# Editing an antibody Fv against a bacterial protein

The starting design is an antibody Fv that sits across helices, loops and a strand of its target, a bacterial protein annotated as "RNA signal recognition particle 4.5S RNA".

Starting design: VH: QITLKESGPTLVKPTQTLTLTCTFSGFSDNLINLLISWIRQPPGKALEWLALIHILYGGINNPSLKSRLTVTKDTSKNQVVLTMTNMDPVDTATYYCARFVYERSNIYWGQGTLVTVSS VL: DIQMTQSPSSLSTSVGDRVTITCRASQGISDSLAWYQQKPGKAPKLLIYEASNLQSGVASRFSGSGSGTDFTFTISSLQPEDVATYFCQQDYGKDITFGQGTKLEIK

Target: MAYVDGFLLPVPTKNLAAYRKVSRQAGKIWMEYGALAYTECVADDLDDERRAMFARSVKLKPDETLVFSWILYKSRAERNRINKKVTADPRLKAPEAMPFDMKRMVWGGFKTLVQL

The predicted pose of the binder on its target:
């Protein structure tokens, strides 16, 4: 069964270009090791109530926007194998400045219940 | 439950490079949730944050020390490594490896290791 | 970065007394504050998280309150085993900063 790592994180709006660059490099590495998809989306069409629910989960600041992301894998076993290889890849180095506050990222693994 | 243990030298001479290792255990195969910090405390003084590293995405260093600090990871050994160059007697401190827990805005601490910098 | 100003720097009082320690942040940090107890030679122990929540296994005589910039830590009735240094910690910013600590002693 396909498996998903899902992410919700706050990114300062002024840092979206820097975030995109870091994310694109990381995403290529995940795909190289065998992820089926790597997708990052910025919040767009959210009403005030729904935005407030998401914002609370990451303690969103006024100058930040929400990013919703996921990585698709063939199985949980493949996700575990790929993540071990990705974390060992020397191309994933600590940058001198992260474009967002890593402490406020929320994430988790999900089994596919339905896929059409 | 994740556990953390610091290891490395307890005595370093001025100008030498300090290398400390944080070994973590008791986690599932999901390394995405692991956020590690290095923190130090000089004897009788306040705690000072040194670095924060996400095991997958890298990290950030305290800007007051950034030219002296390198934090790397070795996930095959379940380790995060602190390297600090040009040690000076003012760097004498207990060095902690700690796990940051976002959900509670707090830190779970390792045991700490005292590093003394003297000739 | 966000400065944490803690007071008092030391406190000497009697068993059974109420103890109050304060932290002030240099800017609003919502409730992103924790309180720790540290005994000599030991790692800090978490007591209060998110300003007011008691950590599991911590005695109910410990409490915290506040939000924004002003935070208070209270021991309702001091016990002999509470002799320690207490400090606050914020994580609202990208960095983490700590109060200077309050050394608590018994007369």
């Amino acid at each position: 069964m396909a498996y998903v790592d899902g992410f919700l994180l706050p990114v300062p709006t002024k840092n979206l270009a820097a975030y995109r660059k870091v994310s694109r490099q990381a995403g290529k590495i995940w795909m190289e090791y065998g992820a089926l998809a790597y997708t990052e989306c910025v919040a767009d069409d959210l009403d005030d109530e729904r935005r407030a629910m998401f914002a609370r989960s990451v303690k969103l600041k006024p100058d930040e926007t929400l990013v919703f992301s996921w990585i698709l894998y063939k199985s949980r076993a493949e996700r575990n194998r790929i993540n071990k290889k990705v974390t060992a890849d020397p191309r994933l180095k600590a940058p001198e400045a992260m474009p967002f506050d890593m402490k406020r990222m929320v994430w988790g693994g999900f089994k596919t219940l339905v896929q059409l | 439950q994740i556990t953390l243990k610091e290891s490395g030298p307890t005595l370093v001479k001025p100008t030498q490079t300090l290398t400390l290792t944080c070994t973590f255990s008791g986690f599932s195969d999901n390394l995405i949730n692991l956020l590690i910090s290095w923190i130090r405390q000089p004897p009788g003084k306040a705690l000072e944050w040194l670095a924060l590293i996400h095991i997958l995405y890298g990290g950030i260093n305290n800007p007051s020390l950034k030219s002296r600090l390198t934090v790397t990871k070795d996930t095959s050994k379940n380790q995060v490594v602190l390297t600090m160059t040009n040690m000076d007697p003012v760097d004498t401190a207990t060095y902690y490896c700690a796990r940051f827990v976002y959900e509670r805005s707090n830190i779970y601490w390792g045991q700490g290791t005292l590093v003394t910098v003297s000739s | 970065d966000i400065q944490m100003t803690q007071s008092p720097s030391s406190l000497s009082t009697s068993v059974g007394d109420r103890v109050t320690i304060t932290c002030r942040a240099s800017q609003g940090i919502s409730d992103s504050l924790a309180w720790y107890q540290q005994k000599p030679g030991k790692a800090p122990k978490l007591l209060i998280y998110e300003a007011s929540n008691l950590q599991s296994g911590v005695a109910s005589r410990f409490s915290g309150s506040g939000s924004g910039t002003d935070f208070t830590f209270t021991i309702s009735s001091l016990q002999p085993e509470d002799v320690a240094t207490y400090f606050c910690q914020q994580d609202y910013g990208k960095d983490i900063t700590f109060g200077q600590g309050t050394k608590l002693e018994i007369k």

Numbering runs sequentially along each chain, not by an antibody scheme, and binder residues are marked VH or VL. CDR-H2 lies against target Trp30, Met98, Met102 and Met105. Both chains surround target Lys103, while VL Glu50 forms a salt bridge with target Lys59. All structures and binding effects here are computed, not measured.

Each trial edits the baseline, the best design so far.

## Trial 1

What is the verdict on VL p.Lys94Val?

Neutral, by prediction. In CDR-L3, valine loses lysine's hydrogen bond to the target Met98 backbone but still touches target Asp101 and bonds through its backbone to target Lys103. The lysine's amino group seems dispensable, and the baseline stays.

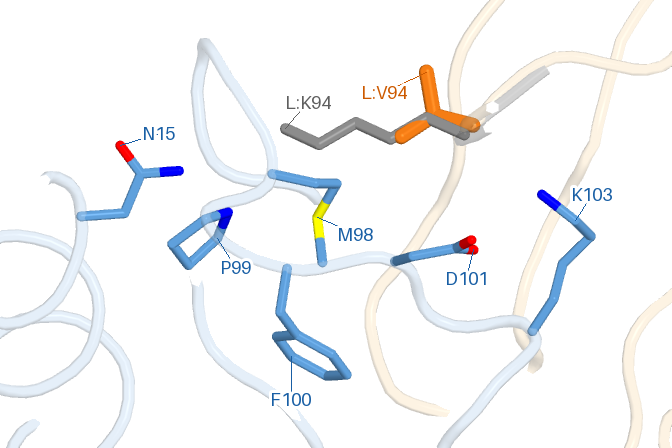
VL p.Lys94Val near target Met98, Asp101 and Lys103, with the old side chain gray, the new one orange and target residues blue. Dashes in these pictures mark polar contacts in a single prediction; the description keeps to bonds found in a majority of the models.

## Trial 2

Could you tell me whether VL p.Gly93Glu loses or gains affinity relative to the baseline?

Neither gain nor loss is predicted, so the edit is dropped. This CDR-L3 position keeps its backbone hydrogen bond to target Lys103 and adds a salt bridge with target Lys61. The cost of stripping water from the charges may cancel their attraction.

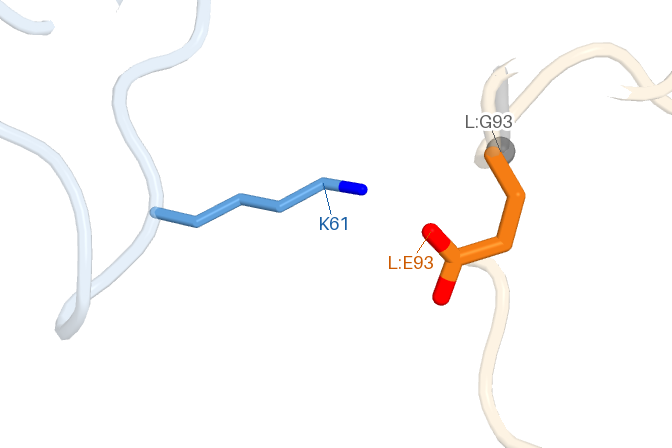
VL p.Gly93Glu beside target Lys61.

## Trial 3

Is VH p.Ile32Trp expected to enhance or reduce affinity?

It is expected to do neither, and the baseline stands. The CDR-H1 isoleucine only grazes target Trp107. Tryptophan lies against target Asp5, Phe7, Trp30, Met105 and Trp107, with hydrogen bonds to Asp5 and, through its own backbone, Trp107. The contacts do not explain why this broader footprint earns nothing.

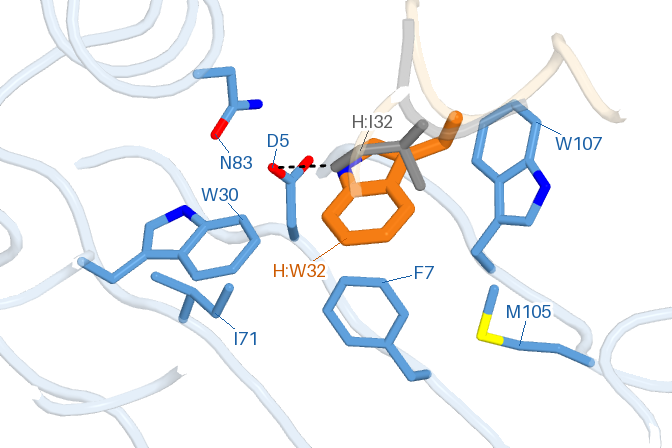
VH p.Ile32Trp among target Asp5, Phe7, Trp30, Met105 and Trp107.

## Trial 4

How would you characterise the impact of VH p.Glu103Lys on the bound state?

The modelled bound state is stabilised, and the edit joins the baseline. Neither residue at this CDR-H3 position touches the target consistently. Elsewhere, VH Ile32, Leu56 and Ile60 gain hydrophobic contacts, while VH Leu35 and Leu52 lose some packing and VH Thr75 loses a hydrogen bond. Reversing the charge may suit a target surface rich in lysine and arginine, though no direct contact establishes this.

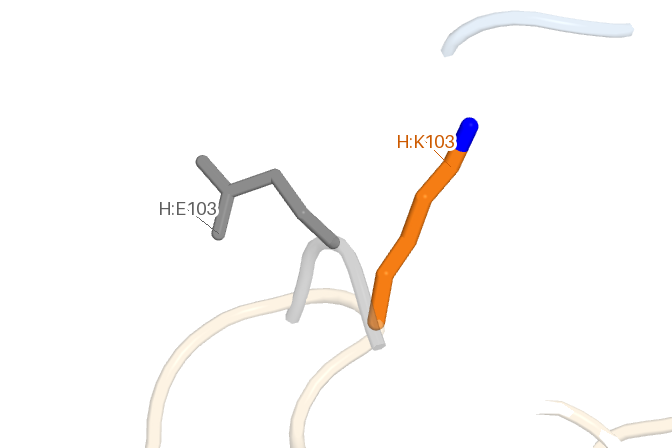
VH p.Glu103Lys, with no target residue close enough to draw.

## Trial 5

What is the verdict on VH p.Lys103Arg?

The prediction is neutral, so lysine stays. Arginine likewise finds no lasting partner, although VL Ser32 gains a hydrogen bond to target Lys59. The tie fits the idea that charge matters more here than shape.

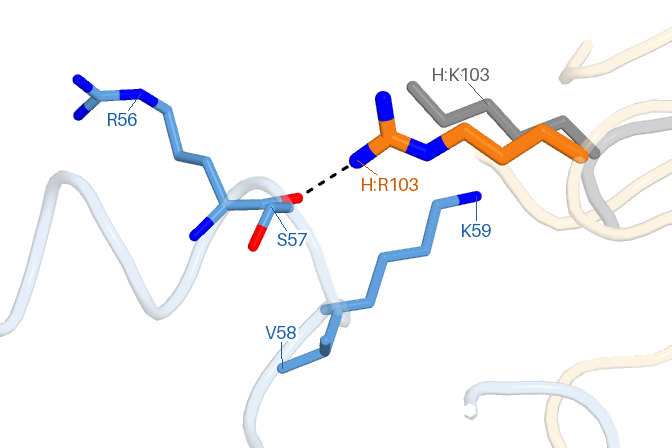
VH p.Lys103Arg near target Arg56, Ser57, Val58 and Lys59.

## Trial 6

Does VL p.Gly93Asn lose or gain affinity relative to the baseline?

Predicted affinity is about the same, and glycine remains. Asparagine keeps the backbone bond to target Lys103 and adds a hydrogen bond to target Lys61. VL Lys94 gains a bond to the target Met98 backbone, but VH Leu56 and Ile60 lose some packing. As with glutamate, reaching target Lys61 brings no evident net benefit.

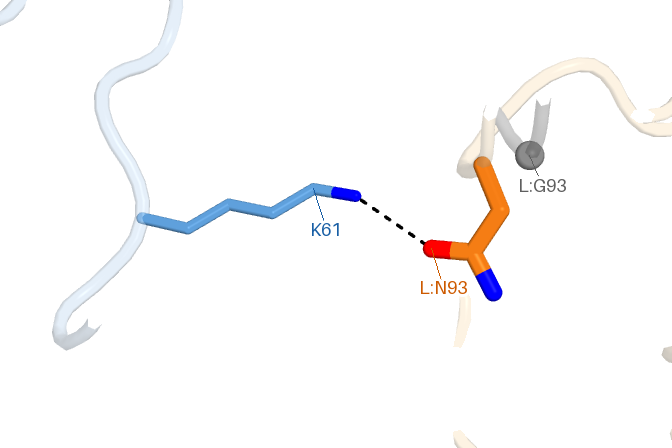
VL p.Gly93Asn beside target Lys61.

## Trial 7

Is VL p.Ser30Arg expected to be affinity-enhancing or affinity-reducing?

It is expected to be enhancing, and is carried forward. The CDR-L1 serine has no steady partner, whereas arginine hydrogen-bonds to the backbone of target Lys59 and Leu60. Its length probably lets it reach carbonyl oxygens, which accept hydrogen bonds even in a positively charged loop. VH Asp29 also gains a hydrogen bond to target Asn80.

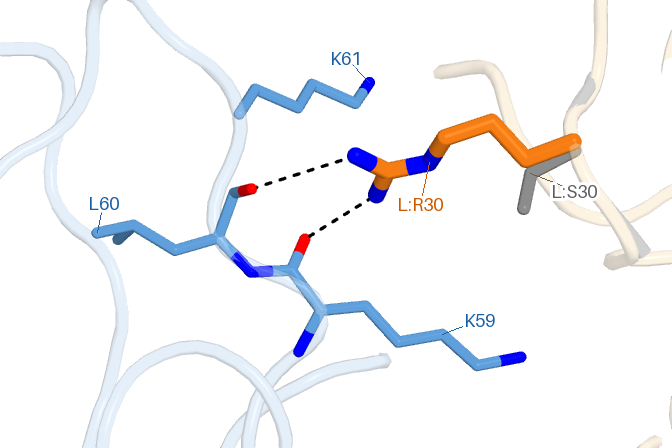
VL p.Ser30Arg alongside target Lys59, Leu60 and Lys61.

## Trial 8

How do VH p.Phe100Ala and VL p.Gly93Arg together affect the bound state?

It is predicted to be greatly destabilised, and both edits are discarded. In the baseline, VH Phe100 in CDR-H3 rests on target Lys103, to which the VL Gly93 backbone also bonds. The variant cannot be placed reliably on the target, so its contacts are unknown. Lost ring packing or repulsion from target Lys61 could contribute, but neither edit is tested alone.

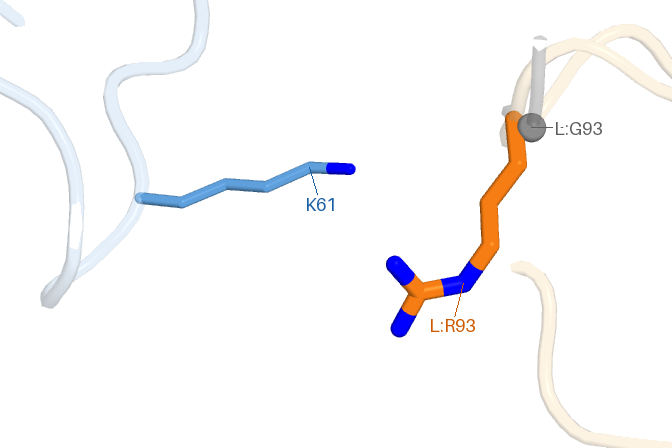
VL p.Gly93Arg beside target Lys61.

## Trial 9

What is the verdict on VL p.Glu50Phe?

Strongly detrimental, by prediction, so glutamate stays. This CDR-L2 residue trades its salt bridge with target Lys59 for simple packing, probably leaving the lysine's charge less well compensated. VH Asp29 also loses contact with target Asn80, and VH Leu56 with target Leu92.

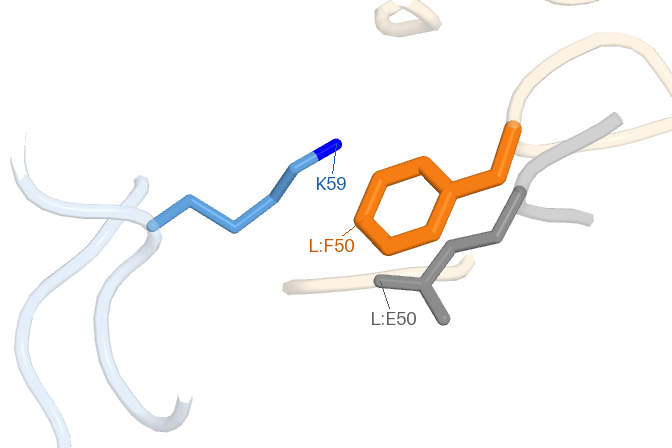
VL p.Glu50Phe beside target Lys59.

## Trial 10

Could you tell me whether combining VH p.Tyr102Asp with VL p.Tyr92Gln loses or gains affinity?

The pair loses predicted affinity and is dropped. VH Tyr102 in CDR-H3 hydrogen-bonds to the target Ser57 backbone and lies against target Ser57, Val58, Arg104 and Val106; aspartate merely brushes target Lys103 and Met105. In CDR-L3, VL Gln92 preserves tyrosine's packing and backbone bond with target Lys61.

Some packing appears elsewhere, but VL Arg30 now sits near the like charge of target Arg104. The lost contacts point toward the VH edit without isolating it.

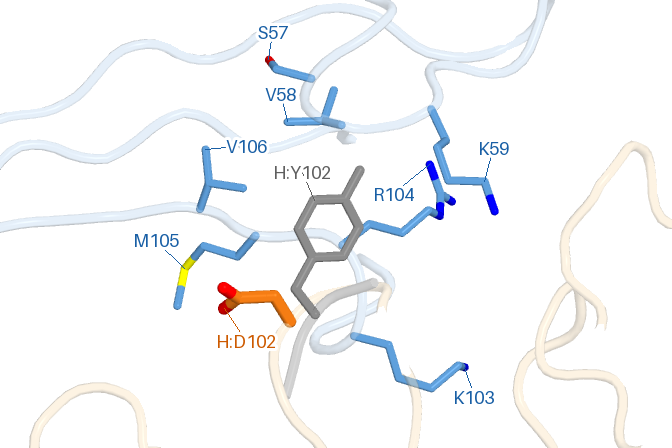
VH p.Tyr102Asp near target Ser57, Val58, Lys103, Arg104 and Val106.

## Trial 11

Is VL p.Glu50Tyr expected to enhance or reduce affinity?

It is expected to reduce it, leaving the baseline unchanged. Tyrosine rests against target Lys59 without the salt bridge, while VH Asp29 loses target Asn80 and VH Tyr102 loses target Val58. Both aromatic replacements fall short, suggesting that the negative charge is what counts.

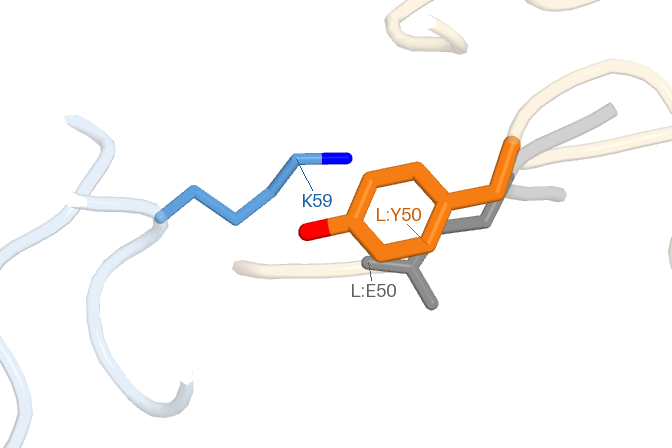
VL p.Glu50Tyr beside target Lys59.

## Trial 12

How would you characterise the impact of VH p.Tyr102His on the bound state?

The computed bound state is stabilised, and histidine enters the baseline. It keeps the hydrogen bond to the target Ser57 backbone and also bonds to the target Lys103 backbone. Its packing retains target Val58 and Arg104, leaves Ser57 and Val106, and takes in Lys59. The smaller ring's nitrogens may be well placed to bridge these stretches of backbone. VH Tyr57 and VH Lys103 also gain packing.

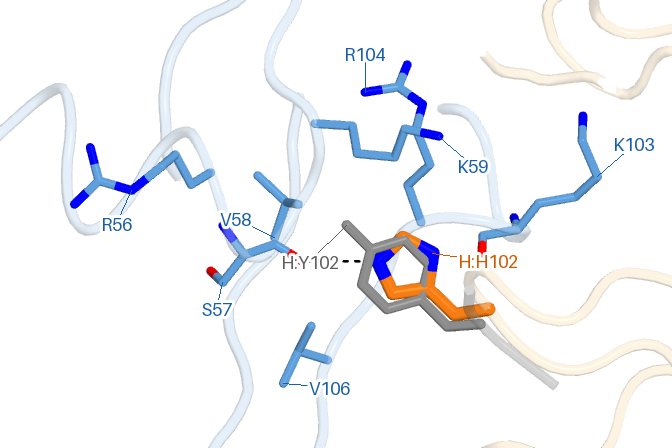
VH p.Tyr102His among target Ser57, Val58, Lys59, Lys103 and Arg104.

## Trial 13

What is the verdict on VH p.Asn30Leu with VH p.Leu31Asn?

Beneficial, by prediction, and both CDR-H1 edits are kept. VH Asn30 touches target Arg79 and Trp107 and hydrogen-bonds to target Asn83; leucine instead settles against target Lys84 and Thr87. VH position 31 has no steady contact before or after. VH Ile32 gains contact with target Thr87 as VH Leu56 loses it. Nonpolar packing along this helix may help, but the credit belongs to the pair.

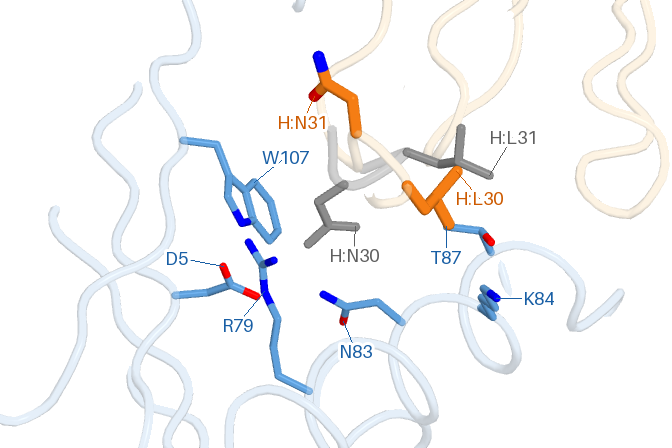
VH p.Asn30Leu and p.Leu31Asn near target Arg79, Asn83, Lys84, Thr87 and Trp107.

## Trial 14

Does VH p.Phe100Arg lose or gain affinity relative to the baseline?

It is predicted to lose affinity, so phenylalanine stays. Arginine still lies against target Lys103, but a positive group is probably a poorer neighbour for lysine than an aromatic ring. VH His102 also exchanges its packing with target Val58 and Lys59 for Val106.

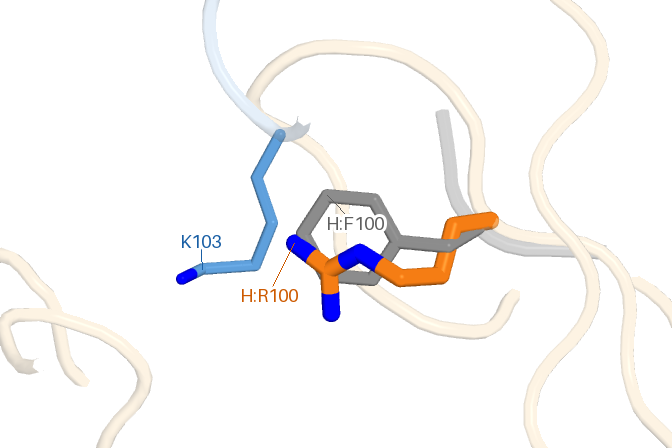
VH p.Phe100Arg beside target Lys103.

## Trial 15

Are VH p.Leu30Tyr and VH p.Tyr57Ile together expected to enhance or reduce affinity?

They are expected to reduce it, and neither is kept. VH Tyr30 gives up leucine's contacts with target Lys84 and Thr87 and only skims Arg79 and Asn83. In CDR-H2, VH Ile57 keeps the backbone bond to target Ala94 and packing with target Met98 and Phe100, but loses Met102 and Met105. Among other shifts, VH Asp29 leaves target Asn80. Either edit could be responsible, since both sacrifice packing.

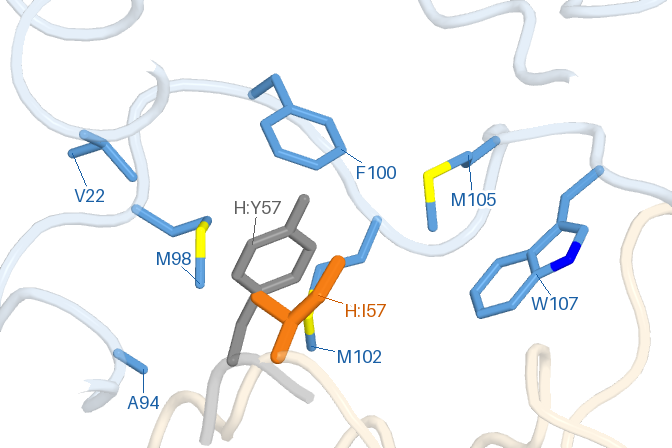
VH p.Tyr57Ile among target Ala94, Met98, Phe100, Met102 and Met105.

## Trial 16

How does VH p.Leu52Glu affect the bound state?

The modelled bound state is greatly destabilised, so leucine stays. This CDR-H2 leucine rests on target Lys103, whereas glutamate touches target Met102 and comes close to the negative Asp101. Repulsion and burial of a charge are plausible causes. New packing appears elsewhere, but VH Asp29 and Ile32 lose contact with target Asn80 and Thr87, respectively.

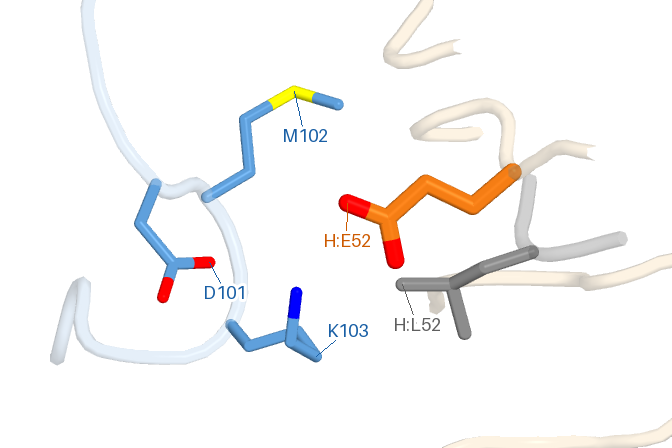
VH p.Leu52Glu near target Asp101, Met102 and Lys103.

## The final design

The best design is the baseline from trial 13, carrying VH p.Asn30Leu, p.Leu31Asn, p.Tyr102His and p.Glu103Lys, plus VL p.Ser30Arg. It is predicted to be far better than the start, with a confidently modelled interface.

Final design: VH: QITLKESGPTLVKPTQTLTLTCTFSGFSDLNINLLISWIRQPPGKALEWLALIHILYGGINNPSLKSRLTVTKDTSKNQVVLTMTNMDPVDTATYYCARFVHKRSNIYWGQGTLVTVSS VL: DIQMTQSPSSLSTSVGDRVTITCRASQGIRDSLAWYQQKPGKAPKLLIYEASNLQSGVASRFSGSGSGTDFTFTISSLQPEDVATYFCQQDYGKDITFGQGTKLEIK

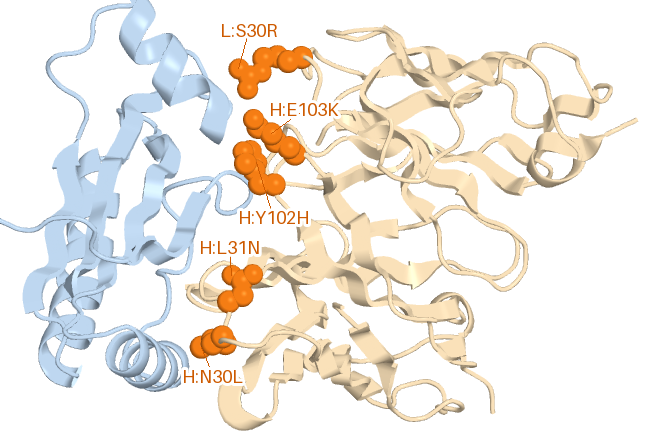
The final complex, with the target pale blue, the binder pale orange and side chains that differ from the start as orange spheres.

## What this target wants from a binder

Around target Ser57 to Lys61, the predictions favour an acid at VL 50 to pair with target Lys59, and side chains that bond to the target backbone: arginine at VL 30 and histidine at VH 102. At VH 103, they prefer a positive residue to glutamate.

Against target Lys103, they favour uncharged packing from VH Leu52 and VH Phe100. VH Tyr57 covers the target's methionine-rich loop and VH Leu30, accompanied by VH Asn31, meets the helix at target Lys84 and Thr87, though these preferences rest on paired edits.

The predictions argue against aromatic rings at VL 50, glutamate at VH 52 and arginine at VH 100. Extra contacts from tryptophan at VH 32, or glutamate or asparagine at VL 93, bring no predicted gain.